Substitutions in a minibinder against a Streptomycetaceae carrier domain

The starting design was a helical minibinder of 91 residues, seated mainly through helices 3 and 4 on a carrier domain-containing protein from Streptomycetaceae, possibly a single domain of it. All structures were modeled, and every statement about binding is a prediction from those models, not a measurement.

Target sequence: MLTELKQHVARRLGLTPEEVFDGRPLSAVLVASPTAINSIDLLDAFAGALADTGFDDDVELPTMTLDHTAEDVVQALGRQLAPTAS

Starting design: SSAEKVAALRAEMKEVQKLSDADKITAYKEALSKIVNEEPDPNLKIALIGVLLEGILSLAPTAKELLEIIEGVYNGNYDALREFLAEKERQ

This is the structural model for those sequences.
Amino acid sequence: MLTELKQHVARRLGLTPEEVFDGRPLSAVLVASPTAINSIDLLDAFAGALADTGFDDDVELPTMTLDHTAEDVVQALGRQLAPTAS
Amino acid sequence: SSAEKVAALRAEMKEVQKLSDADKITAYKEALSKIVNEEPDPNLKIALIGVLLEGILSLAPTAKELLEIIEGVYNGNYDALREFLAEKERQ
């Protein structure tokens, strides 16, 4: 579930999951990405990854500043996706 | 310079984040209008609007809403973003 989401985020950013989810801030991920130029491209990657996994309708994007990590974002998304599956 | 404009807007948006949602929405609408009407460089417009969208996450857009906004922005169409802000203002 979250592993699939992380794979789609990384693919959209042109990086491996290990390169994206290594604890560095999103500002560093942006610099490292061959596909993302501006912060809008980070937002596109995360929102698009939610669509890739079928969760774009009701899942809200959490706070994502360049000081946050990609793991911070995915953990916030996981709280929306996991606890209410019934 | 382009980098200075982006940094200035990011600093401004940090201050905007301290405001009530109603005041944030007013600030986002004003910032969008200024970028659209005053910045001639389309690549810099996209960078500046990206900074604006970082702040707009505090209004809890769905991924679907954000993708519609982003698609429009990439094509120079700001209608989805304007409508999102108008809808949030009505709430």

Binder L53, L57, L66, L67, I70 and V73 covered a largely nonpolar patch that included target I40, L43, A47 and L61. At one end, binder E54 and the G50 backbone hydrogen-bonded to target S39, and binder Y74 to target D41. At the other, binder P61, A63 and K64 paired backbone to backbone with an acidic target loop. Each trial modified the parent, meaning the best design so far.

1. L66Y left predicted binding essentially unchanged and was not kept. In helix 4, tyrosine preserved leucine's contact with target L61 and also reached target L43. However, binder L53 and L57 lost that same L43, and binder G50 lost its hydrogen bond, so gains and losses may have canceled.

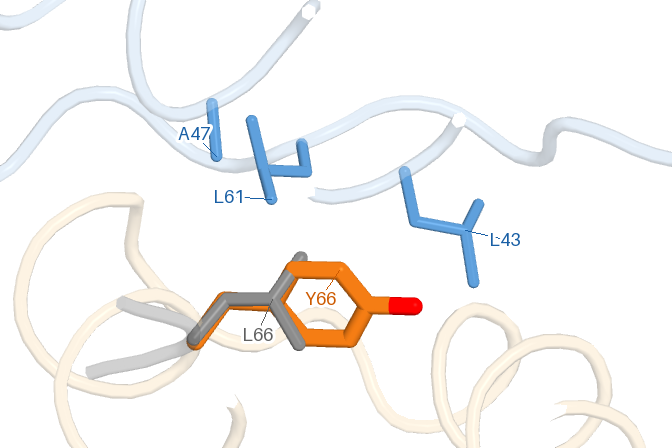
L66Y, with the old side chain in gray, the new one in orange, and target L43, A47 and L61 in blue. These views use one predicted model apiece and draw its polar contacts as dashes; the text goes by what most predictions agree on, which may be fewer bonds.

2. V73M+Y74Q was predicted to weaken binding. Methionine still touched target I40 from helix 4, but glutamine reproduced neither tyrosine's packing there nor its hydrogen bond to target D41. That loss is a plausible cause, although the substitutions were not separated.

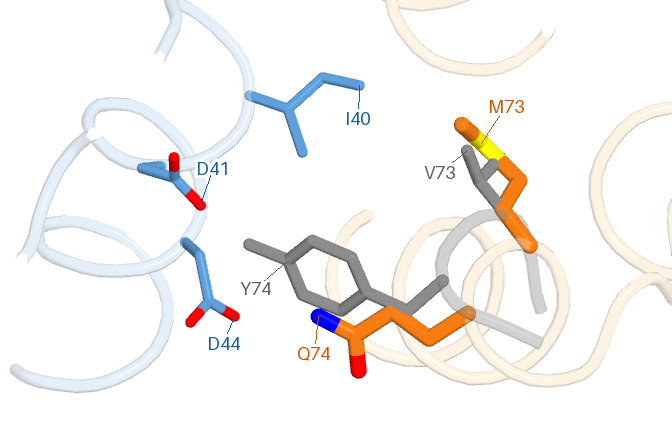
V73M+Y74Q beside target I40, D41 and D44.

3. A63R was expected to enhance affinity and became the parent. At the start of helix 4, arginine kept alanine's backbone hydrogen bond to target V59 and its packing against target A47 and L50. It added contact with target A51 and a salt bridge to target D57. A long aliphatic stem with a charged tip seems suited to this border between nonpolar and acidic surface.

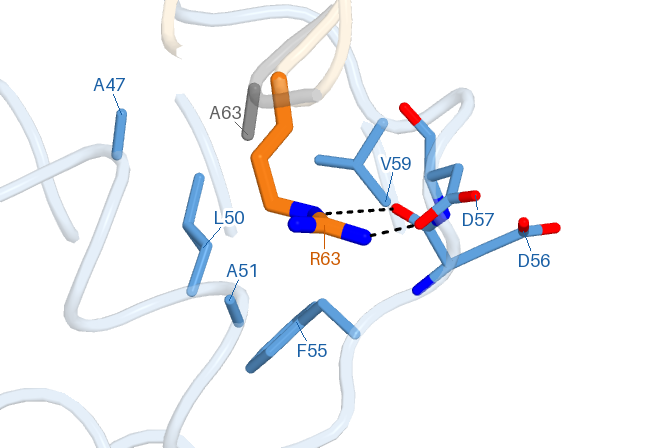
A63R among target A47, L50, A51, F55, D56, D57 and V59.

4. The calculation strongly disfavored E54D. This helix 3 residue still hydrogen-bonded to target S39 but no longer packed against it. Since the charge was the same, the reach of glutamate's extra methylene probably mattered.

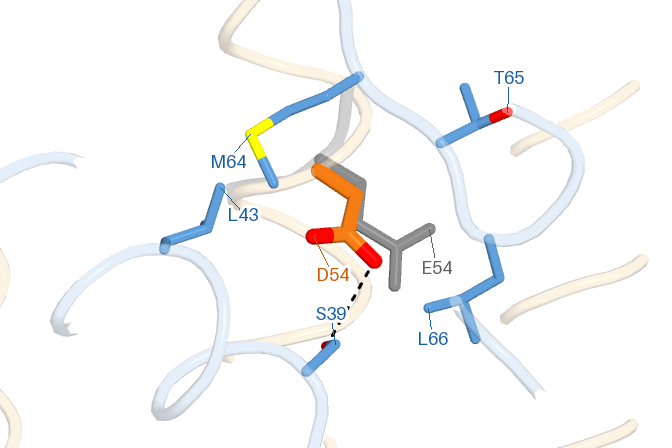
E54D with target S39, L43, M64, T65 and L66.

5. Predicted binding was greatly reduced by L66Q. Leucine had rested against target L61, whereas the variant could not be placed reliably on the target. Given that tyrosine was tolerated, this position appears to need a substantial nonpolar surface more than leucine's exact shape.

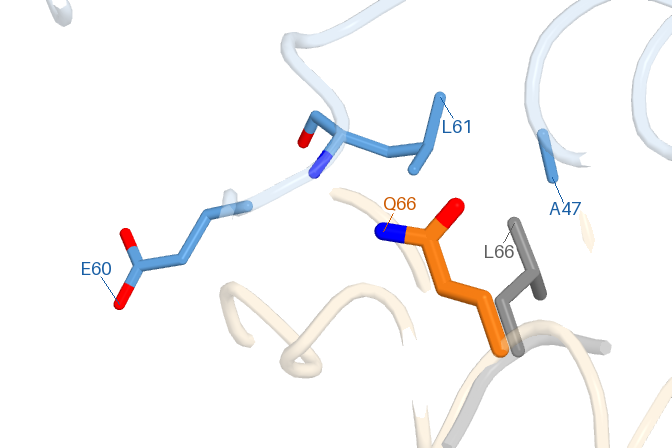
L66Q superimposed on the parent's pose, with target A47, E60 and L61.

6. G50P was predicted to be highly damaging. Proline touched target N38 and I40, but the backbone hydrogen bond to target S39 disappeared, and binder V73 lost target I40. Proline lacks an amide hydrogen and tends to distort helices, either of which could have hurt where helix 3 ran so close to the target.

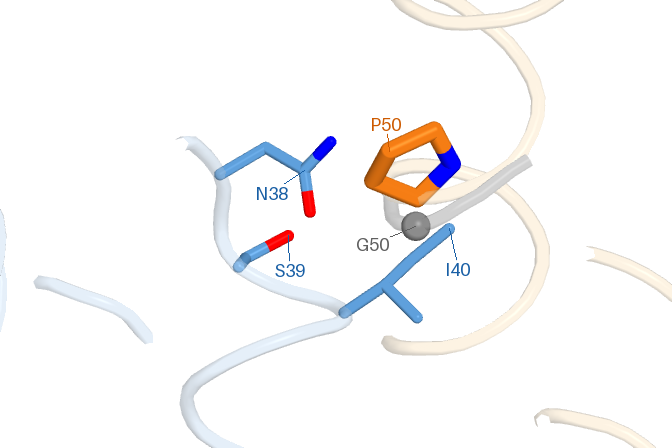
G50P beside target N38, S39 and I40.

7. V73L was expected to reduce affinity. Leucine met target I40 as valine had, but binder L53 lost that residue and binder G50 lost its bond to target S39. The longer side chain on helix 4 may have disturbed the seating of helix 3.

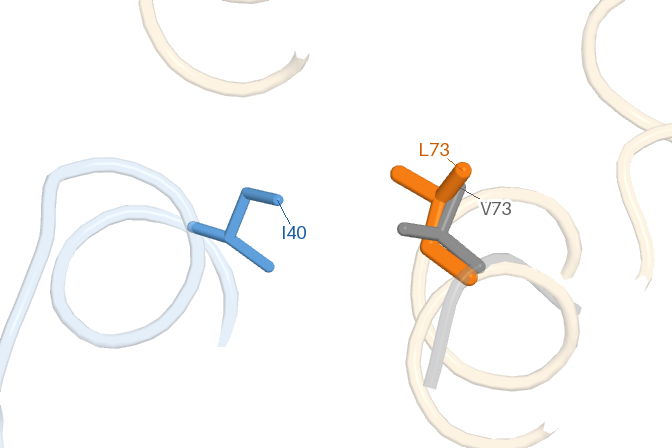
V73L next to target I40.

8. I70H was predicted to weaken binding severely. Isoleucine had sat in the middle of helix 4 against target I40, L43 and D44, and histidine gave no dependable model of the complex. A flat, polar ring is probably a poor match for this mostly aliphatic site.

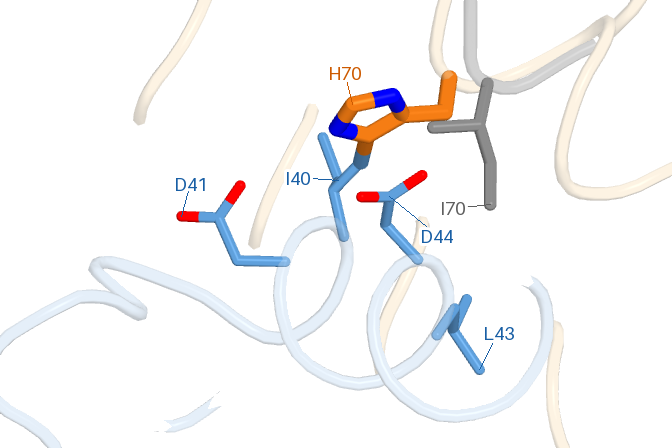
I70H with target I40, D41, L43 and D44.

9. I46V+Y74I was disfavored by the calculation. In helix 3, valine packed against target I40, which the original isoleucine had only grazed. At binder position 74, isoleucine merely brushed target I40 and gave up tyrosine's contacts with target D41 and D44. As in trial 2, losing the acidic partners may have been costly, though the pairing left this uncertain.

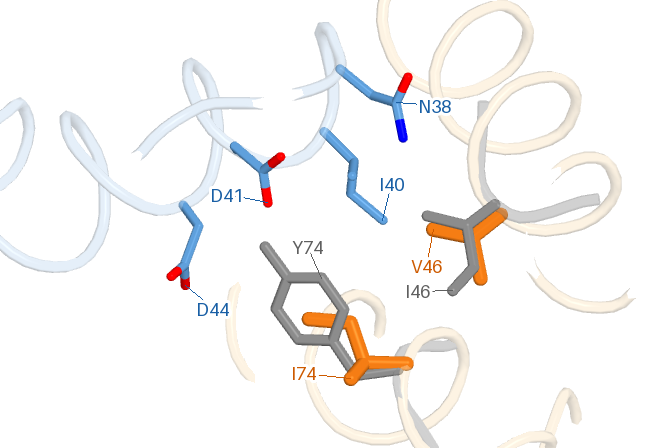
I46V+Y74I near target N38, I40, D41 and D44.

10. With A47V+L53I, predicted binding was reduced. Both helix 3 residues kept their partners, target N38 for the first and target I40 and L43 for the second, but binder G50 lost its hydrogen bond. Beta-branched side chains on either side of the glycine may have shifted the helix, though neither could be blamed individually.

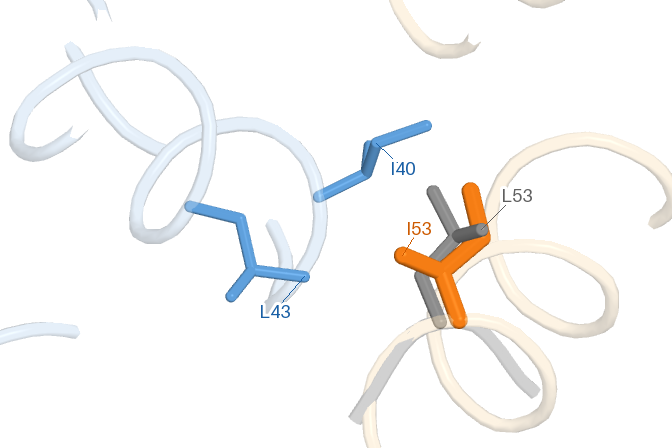
L53I against target I40 and L43.

11. R63V was predicted to be tolerated, without a gain, so arginine stayed. Valine lost the salt bridge to target D57 but packed against target L50 and V59 and retained the backbone bond. Charge therefore seemed dispensable here, perhaps because nonpolar bulk beyond alanine's could serve equally well.

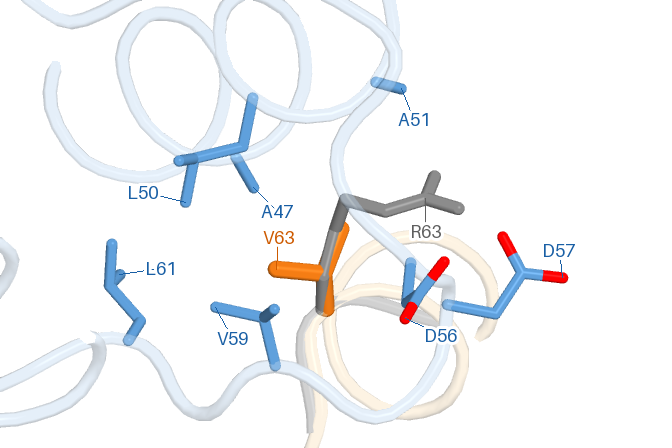
R63V among target A47, L50, A51, D56, D57, V59 and L61.

12. G50T+T62Y was expected to reduce affinity sharply. In the parent, the glycine had bonded to target S39 and the loop threonine had touched target D58; the variant had no trustworthy placement. Crowding at binder position 50 would agree with the proline result, but the tyrosine could also have contributed.

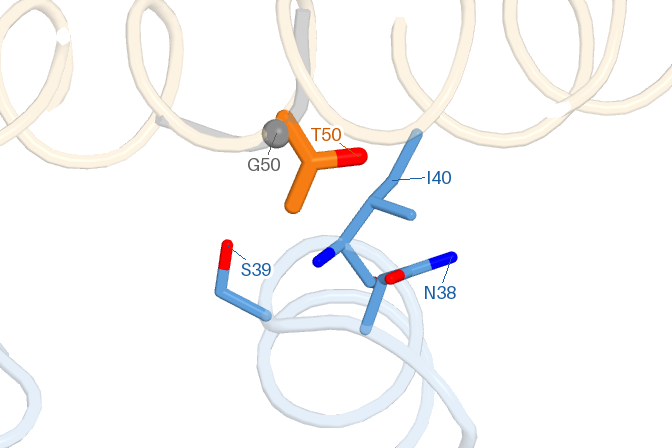
G50T overlaid on the parent's pose, with target N38, S39 and I40.

13. P61M+Y74R was predicted to strengthen binding, and both substitutions were carried forward. In the binder loop, methionine simply kept proline's backbone bond to target L61. Arginine traded tyrosine's packing on target I40 and hydrogen bond to target D41 for salt bridges with target D41 and D44. Meanwhile, target S39 exchanged binder G50 for R10 as a hydrogen-bond partner. Charge complementarity is the likelier explanation, but arginine was never tested alone.

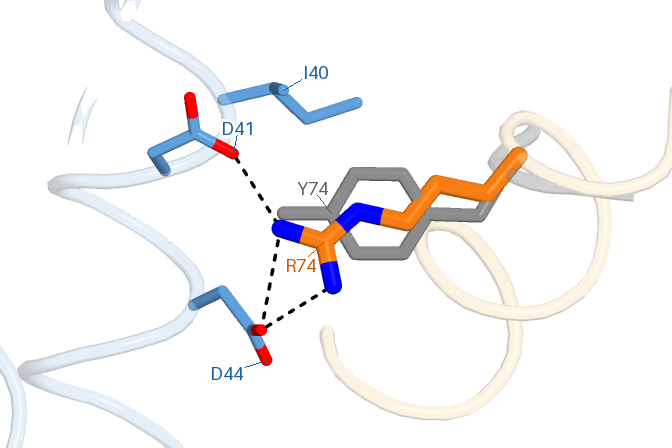
Y74R with target I40, D41 and D44.

14. A60G made no appreciable difference to predicted binding, and the parent stood. Alanine and glycine both only skimmed target E60 from the binder loop, suggesting that the methyl group contributed little.

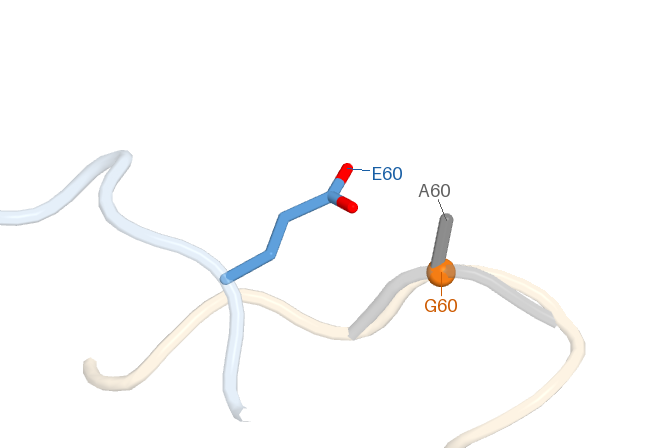
A60G near target E60.

15. G55Y was favored by the calculation and entered the parent. Glycine had made no lasting contact from helix 3, whereas tyrosine lay against target T65. Neighboring binder E54 also gained a hydrogen bond to the backbone of target L66. The ring apparently extended the interface onto this target loop and may have steadied the glutamate.

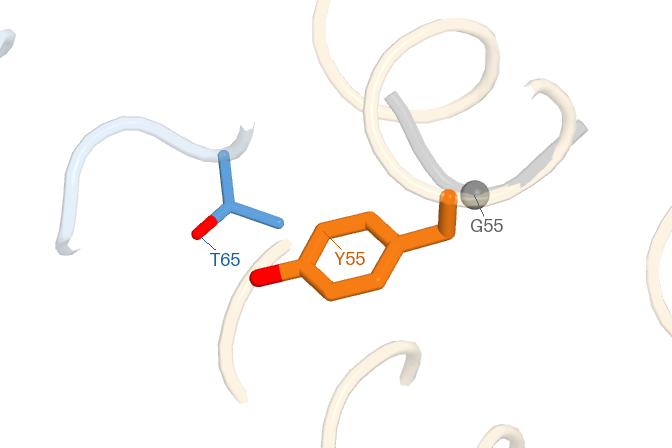
G55Y beside target T65.

16. R63A+D79N was predicted to be damaging. Returning to alanine removed the salt bridge to target D57, a hydrogen bond to the target D56 backbone, and packing against target A51 and V59. Binder position 79, in helix 5, had no stable target contact in either form. Together with trial 3, this pointed to the loss of arginine as the cause.

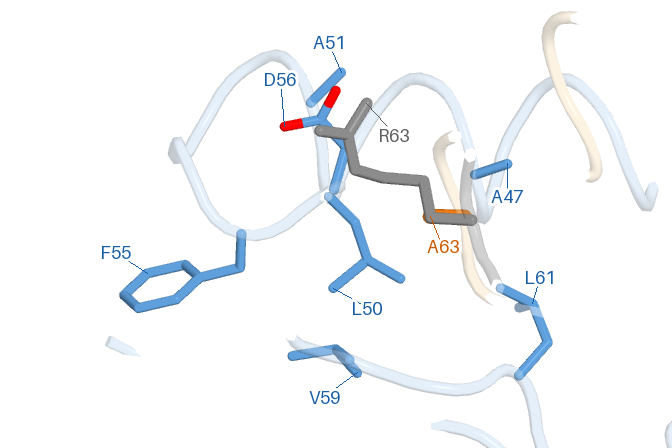
R63A among target A47, L50, A51, F55, D56, V59 and L61.

17. Predicted binding was about the same after S2A+A60G, which was not adopted. Binder position 2, in helix 1, did not engage the target with either residue, and glycine again only brushed target E60. Binder R63 and R74 each shed some packing, at no evident cost.

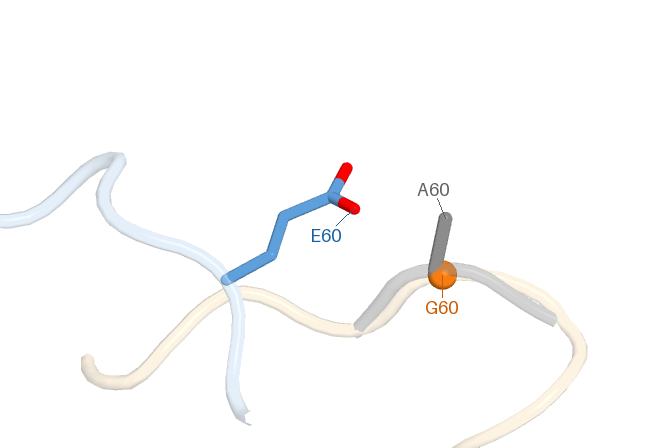
A60G alongside target E60.

The best design was the one from trial 15, carrying G55Y+P61M+A63R+Y74R. Its predicted binding was greatly improved over the start, and its interface was modeled with confidence.

Final design: SSAEKVAALRAEMKEVQKLSDADKITAYKEALSKIVNEEPDPNLKIALIGVLLEYILSLAMTRKELLEIIEGVRNGNYDALREFLAEKERQ

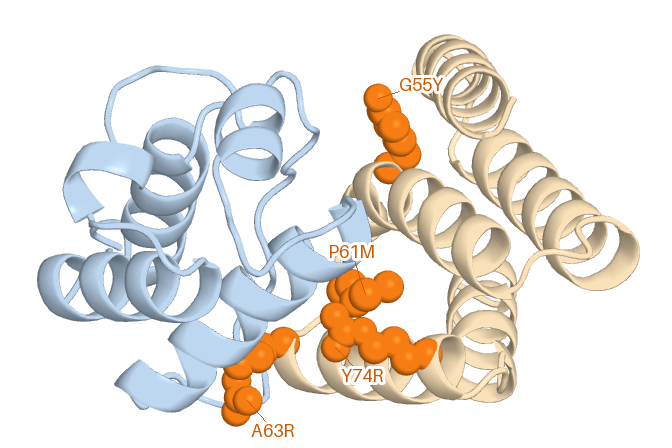
The final complex, with the target in pale blue, the binder in pale orange, and side chains that differ from the start as orange spheres.

For this target, the predictions favored a nonpolar center with positive charges at its acidic edges. Binder L53, L57, L66, L67, I70 and V73 covered target I40, L43, A47 and L61, with leucine or tyrosine acceptable at binder position 66. Around them, binder R74 paired with target D41 and D44, binder K14 with target D67, and binder R63 with target D57, although valine did about as well at position 63. Binder residues 61, 63 and 64 supplied backbone hydrogen bonds to the acidic loop. On helix 3, the calculation preferred glycine at 50, full-length glutamate at 54 and tyrosine at 55.

The changes to avoid, by the same predictions, were glutamine or histidine at central binder positions 66 and 70 respectively, proline at 50, a shorter acid at 54 and leucine at 73. Less certainly, because they came in pairs, threonine at 50, beta-branched residues at 47 and 53, and glutamine or isoleucine at 74 were also disfavored.